# Tuning an antibody against TusB, one swap at a time

The target is the sulfurtransferase complex subunit TusB from Gammaproteobacteria: MTTLYLLNRRHTAGQLTDLLAAGDTVVLCGDAVQCWQQHWPRQVSVHVLSEDALARNLTAPATQAGIDYPELVQLCGSHARVIAW

The starting binder is an antibody Fv: VH: DVQLQESGPSLVKPSQTLSLTCSVTGDSIEKYDWSWIRKFPGNRLEYMGYVDDDGDTFYNPSLKSRISITRDTSKNQYYLDLNSVTTEDTATYYCANLGMTYWGQGTLVTVSA VL: DIVLTQSPATLSVTPGNSVSLSCRASQSVIDYLHWYQQKSHESPRLLIKFAFIRRSGIPSRFSGSGSGTDFTLSINSVETEDFGMYFCQQSSDSPSTFGGGTKLEIK

Co-folded model of the target and the binder:
């Protein structure tokens, strides 16, 4: 667990994929929650802000990978660094 | 607060259909996806399936075509039907939301001749 | 199906001591591993989701760690209210599956 990436823009998701290492985490926020099902590396965990996913009628990712803001804080605390992408 | 309550028969004969109701209070069932889980004697838990807000379902392959999960948003209820039961279906049945943060109390269903 | 193996089956502990409960997956579940507590005559209670995220209202003496195939639930300074069954559950692959449980009992 080394870096947590906060991704809030859909168009930069593909560029991020080349930077990801095993143990990294991607948290999808805002419109980027729509990237949930794109191809992500196997050893990278991917989560969505549940509030943002639900606002966009993405119930499955909100349930299957969703976290709220307090939970995001806990997840950030378990990583060496956090990068807003 | 969201509360869930299972209801239905406590005894079902083999080959019959086990039918359970989960009554939800404190919030609308439209806000969540809804699951059934069962606990066998010996503390083994099995995830049975869910129904989502679009009415789409997922069922554990171990239950094959025996299982049906449906809902009625006007009654704020969802349902489990399990066909062709055997004594191996004896378990405590729980309703829960898909994220399993809200659970019912559980209801023991015994399948016996 | 992904098999989750919990060990030990039973763990006896004197209150005030710390314990660790193990859950091993038959293949990687990344961090999609969750921990539940079930006391006698109660429904399961979610403690930890996604390996380390403690649910609101769960005491801080509970913590989770691990990723991939090896996961640990830690309880620092066990209290008498903590005894009961503990289950791990994976949501990485369908169908979701549970471990066989660890019984935590007071010694």

Binder residues are marked HC (heavy chain) or LC (light chain), and unmarked residues belong to TusB. Numbering is sequential along each chain. All structures and binding effects described here are computed, not measured.

In the starting model, the first LC loop meets a TusB strand at S45, V46 and H47. The second LC loop reaches from H47 across Q64, A65 and I67 to the helix bearing E71, Q74 and L75. The HC touches another helical stretch at T59 and T63. Each mutant is built on, and compared with, the best design so far, called the incumbent.

## 1. LC F50L

If LC F50L is made, binding is likely to be far poorer. In CDR-L2, the phenylalanine rests against H47, Q64, A65 and I67, whereas the leucine mutant cannot be placed reliably. A branched side chain may be a poor substitute for a broad, flat ring here.

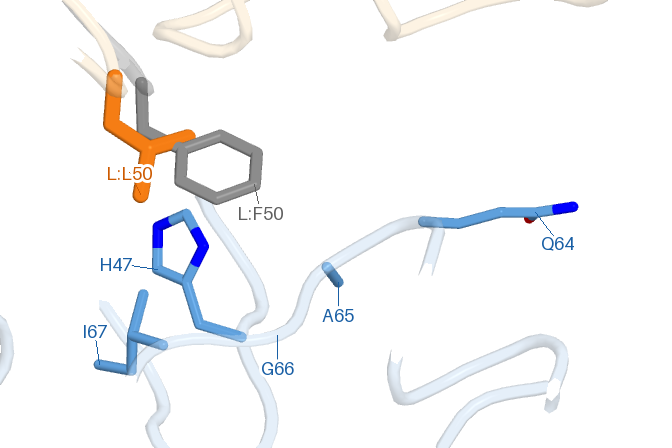
LC F50L beside H47, Q64, A65 and I67, with the old side chain gray, the new one orange and target residues blue. Each close-up shows one of several predicted models, with close polar atoms joined by dashes; the text goes by what most predictions agree on, which may be fewer bonds.

## 2. HC G99V

For the HC G99V mutant, the predicted strength of binding shrinks. This CDR-H3 glycine only grazes T63, and valine merely brushes T63 and Q64, while LC F52 loses its packing against L75. The added bulk may shift the binder without gaining useful contact.

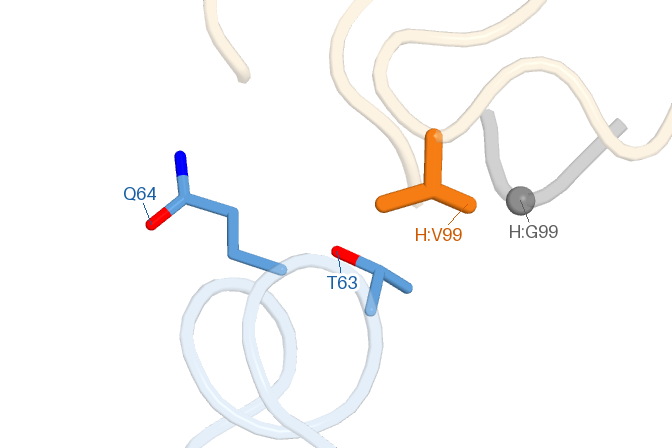
HC G99V near T63 and Q64.

## 3. LC F50A

The binder is altered by LC F50A, and its modelled grip loosens. Alanine removes the ring that covers H47, Q64, A65 and I67. Lost packing is a plausible cause, though the mutant's structure is too uncertain to show it.

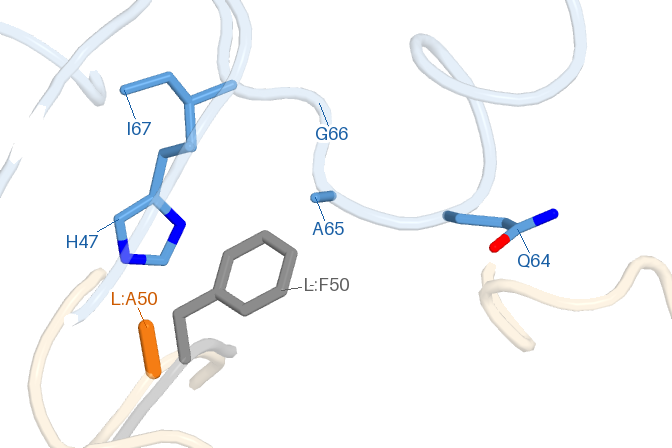
LC F50A with H47 and the stretch from Q64 to I67.

## 4. LC Y32K

For the LC Y32K mutant, the computed affinity declines. The CDR-L1 tyrosine hydrogen-bonds to the V46 backbone and lies against H47. No dependable pose emerges with lysine, whose flexible, charged chain probably cannot do both jobs.

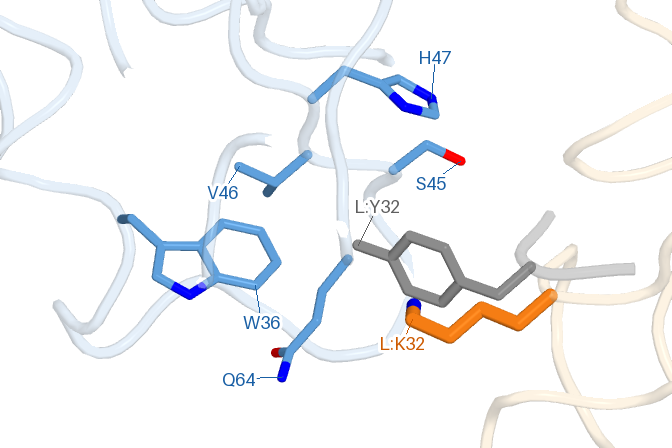
LC Y32K near W36, S45, V46, H47 and Q64.

## 5. HC L98G

With HC L98G, binding is expected to be better, and this mutant becomes the incumbent. The CDR-H3 leucine packs against T63, while glycine hardly reaches it, so the contacts do not explain the gain. Glycine may relieve crowding or let the loop adopt a more favorable shape.

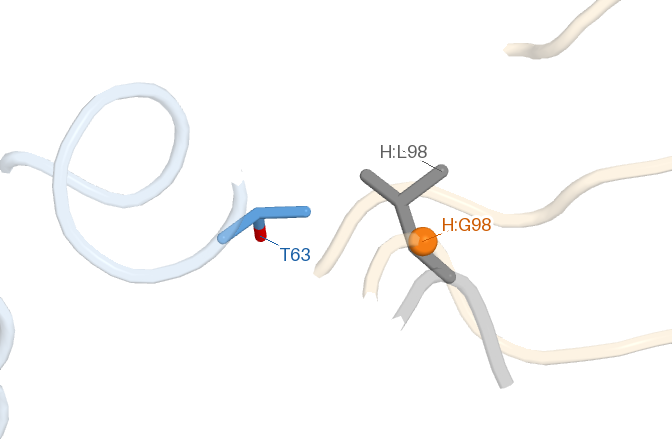
HC L98G next to T63.

## 6. LC D31N

For the LC D31N mutant, the modelled strength of binding drops. Asparagine keeps this CDR-L1 aspartate's hydrogen bonds to S45 and H47 and adds packing against S45. Elsewhere, LC I30 reaches R42 and LC I53 reaches L75. Since added contacts do not account for a loss, the negative charge itself may matter.

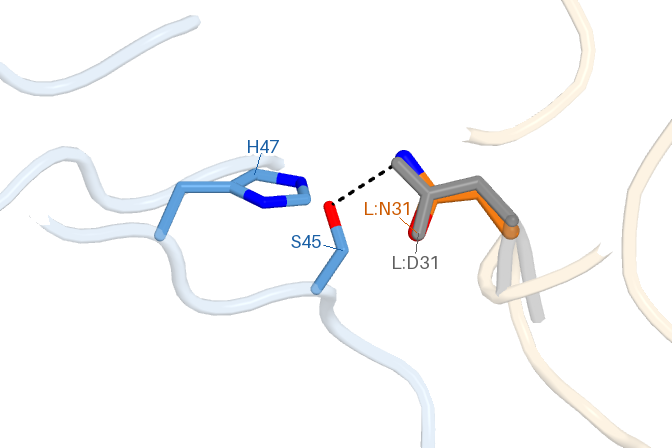
LC D31N with S45 and H47.

## 7. HC D53Y

The HC D53Y swap is predicted to loosen the binder's grip. The CDR-H2 aspartate sits against T59 and hydrogen-bonds to it, whereas tyrosine leans on A60 instead. That nonpolar contact apparently does not repay the loss of a short polar link.

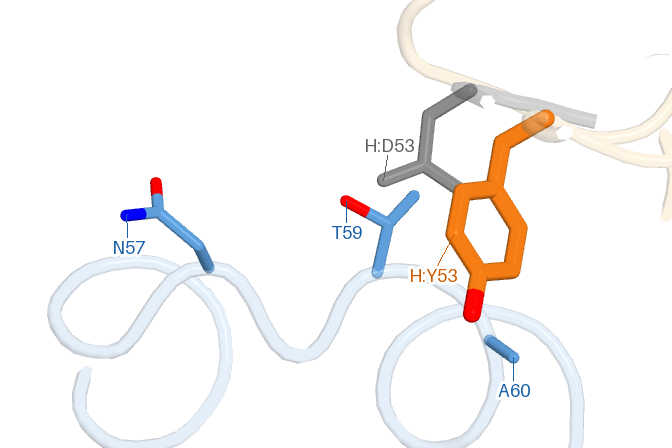
HC D53Y near N57, T59 and A60.

## 8. LC I30V

For the LC I30V mutant, the computed affinity holds about steady, and the incumbent stays. Isoleucine in CDR-L1 contacts S45, while valine spreads its contact over Q43, V44 and S45. A hydrogen bond from LC K49 to the G66 backbone disappears, so the changes may offset each other.

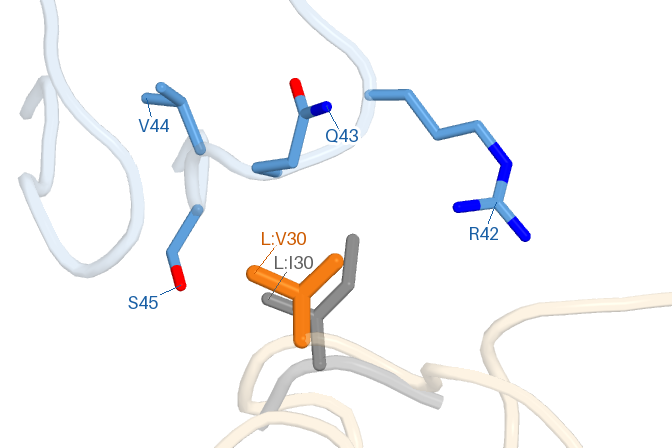
LC I30V alongside R42, Q43, V44 and S45.

## 9. HC D33Y

If HC D33Y is made, binding is predicted to be better, and the swap joins HC L98G in the incumbent. The CDR-H1 aspartate only skims T59, A60 and T63, but tyrosine settles against them. Its ring probably fills a gap over the methyl groups of these small helical residues.

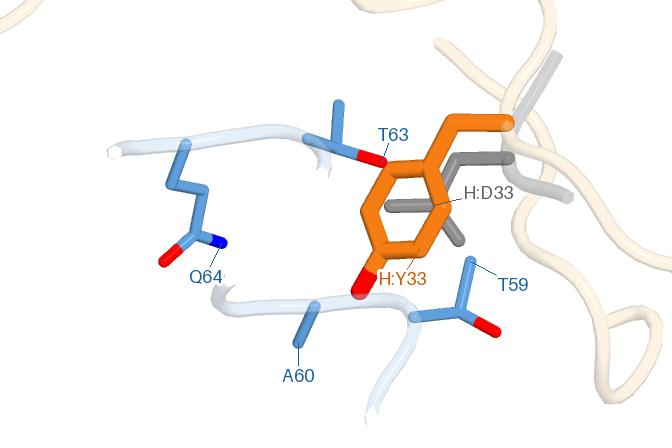
HC D33Y with T59, A60, T63 and Q64.

## 10. LC I30L

For the LC I30L mutant, the predicted strength of binding grows, and the swap is carried forward. Leucine extends isoleucine's contact with S45 to Q43 and V44. Next door, LC D31 now bonds to S45 through its backbone instead of its side chain and packs against H47, while LC K49 loses its bond to the G66 backbone.

Valine reaches the same target residues without a gain, so the benefit may lie in how leucine seats LC D31. The comparison is imperfect, because only the leucine mutant also carries HC D33Y.

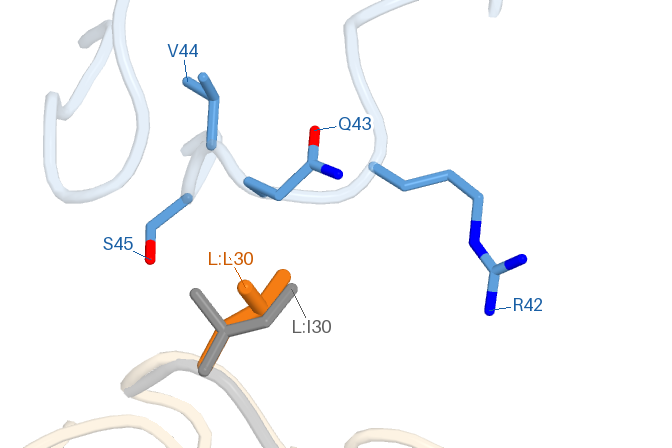
LC I30L alongside R42, Q43, V44 and S45.

## 11. LC F50Q

The binder is altered by LC F50Q, and its modelled grip loosens greatly. The incumbent's phenylalanine lies against H47, A65 and I67, while the glutamine mutant has no trustworthy placement. With a polar side chain faring badly alongside leucine and alanine, the aromatic ring looks like the feature that suits this patch.

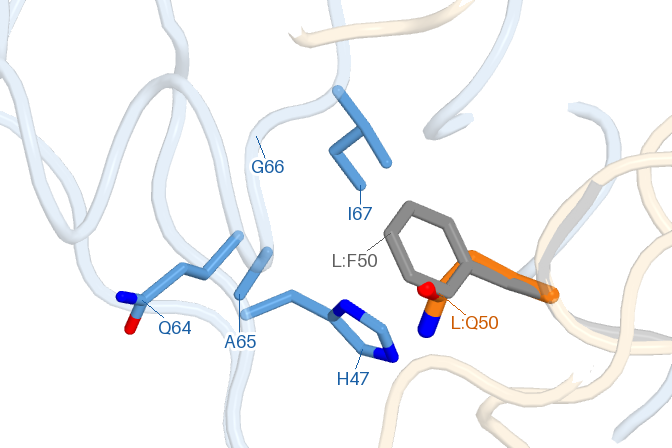
LC F50Q, overlaid on the earlier design's pose, with H47 and Q64 to I67.

## 12. LC F52V

For the LC F52V mutant, the computed affinity improves, making it the new incumbent. By this stage the CDR-L2 phenylalanine rests on S78, whereas valine meets both L75 and S78. A compact hydrophobic group seems to fit more closely against this helix.

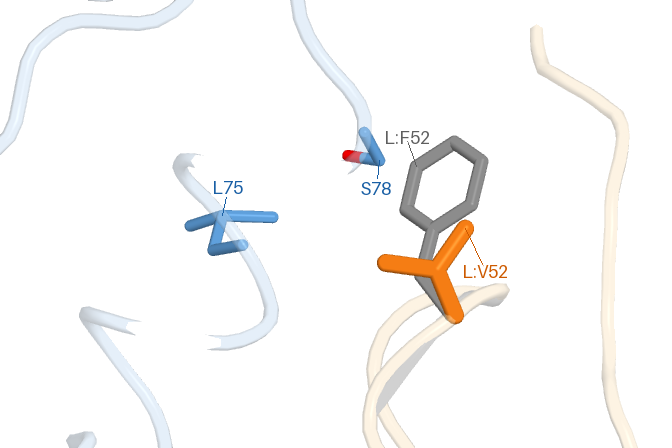
LC F52V beside L75 and S78.

## 13. HC G98D

With HC G98D, binding is expected to be poorer, so glycine stays. Aspartate packs against T63 and hydrogen-bonds to it, where glycine scarcely makes contact. Both leucine and aspartate thus engage T63 more yet fare worse, suggesting that space or backbone freedom matters more here.

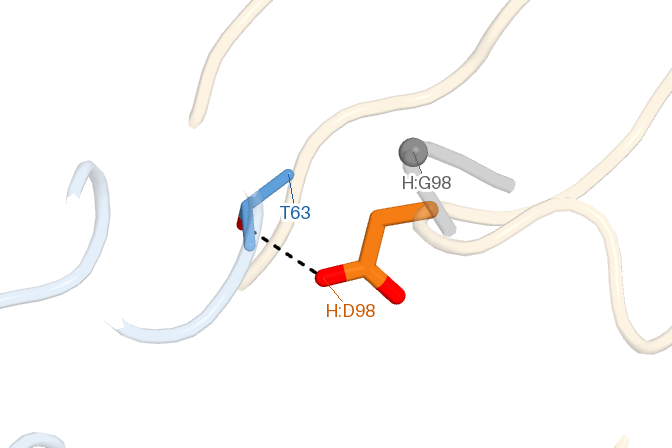
HC G98D next to T63.

## 14. LC Y32L

For the LC Y32L mutant, the predicted strength of binding shrinks. Leucine gives up tyrosine's bond to the V46 backbone and only brushes H47 and Q64. LC D31 also loses its backbone bond to S45. Together with the lysine result, this suggests that tyrosine's ring and hydroxyl help hold the loop along the strand.

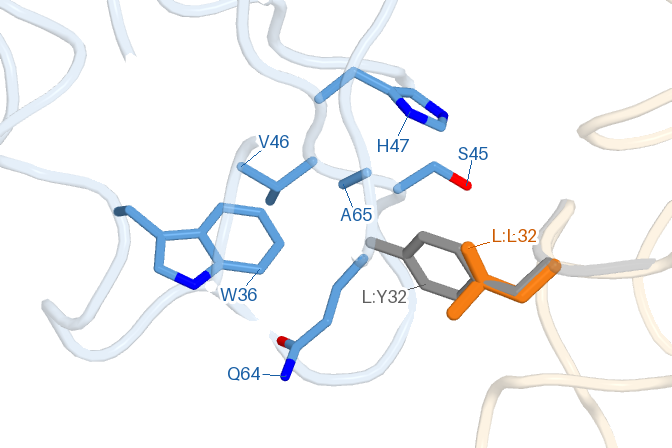
LC Y32L near S45, V46, H47 and Q64.

## 15. LC I53M

The LC I53M swap is predicted to loosen the grip sharply, and the incumbent stands. The CDR-L2 isoleucine contacts E71, Q74 and L75, and methionine trades Q74 for I67. LC K49 regains its bond to the G66 backbone, but LC L30 loses V44. These modest shifts do not fully explain so large a drop, though the stiffer, branched isoleucine may brace the helix better.

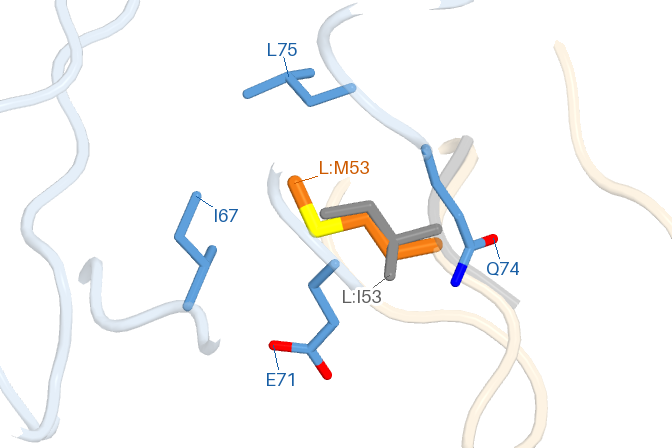
LC I53M with I67, E71, Q74 and L75.

## What TusB wants from a binder

The best design carries HC D33Y, HC L98G, LC I30L and LC F52V. Its interface is modelled with confidence, and it is predicted to bind far better than the starting antibody.

Its sequence is: VH: DVQLQESGPSLVKPSQTLSLTCSVTGDSIEKYYWSWIRKFPGNRLEYMGYVDDDGDTFYNPSLKSRISITRDTSKNQYYLDLNSVTTEDTATYYCANGGMTYWGQGTLVTVSA VL: DIVLTQSPATLSVTPGNSVSLSCRASQSVLDYLHWYQQKSHESPRLLIKFAVIRRSGIPSRFSGSGSGTDFTLSINSVETEDFGMYFCQQSSDSPSTFGGGTKLEIK

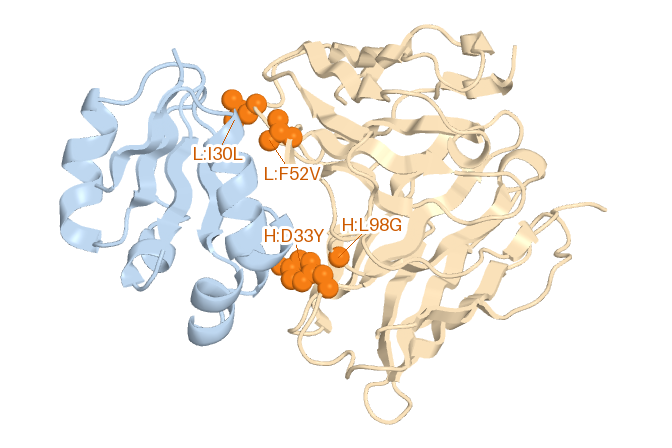
The whole final complex, with TusB pale blue, the binder pale orange and the side chains that differ from the start as orange spheres.

The predictions favor an interface carried mostly by the LC, with aromatic residues at its center: LC F50 against H47, A65 and I67, and LC Y32 bonded to the V46 backbone. Beside them, they favor acidic LC D31 at S45 and H47, and leucine at LC 30 along Q43 to S45.

On the helix from E71 to S78, the preferred side chains are compact, branched and hydrophobic, as in LC V52 and LC I53. LC K49 forms a salt bridge with E71, and the LC R54 backbone bonds to Q74, though no mutant tests either position. Over T59, A60 and T63, the predictions favor tyrosine at HC 33, a hydrogen-bonding aspartate at HC 53, and glycines at HC 98 and HC 99.

They argue against removing the central rings, replacing LC D31 with asparagine or HC D53 with tyrosine, adding bulk at the CDR-H3 glycines, and placing methionine at LC 53. On this surface, an extra contact alone is no assurance of better predicted binding.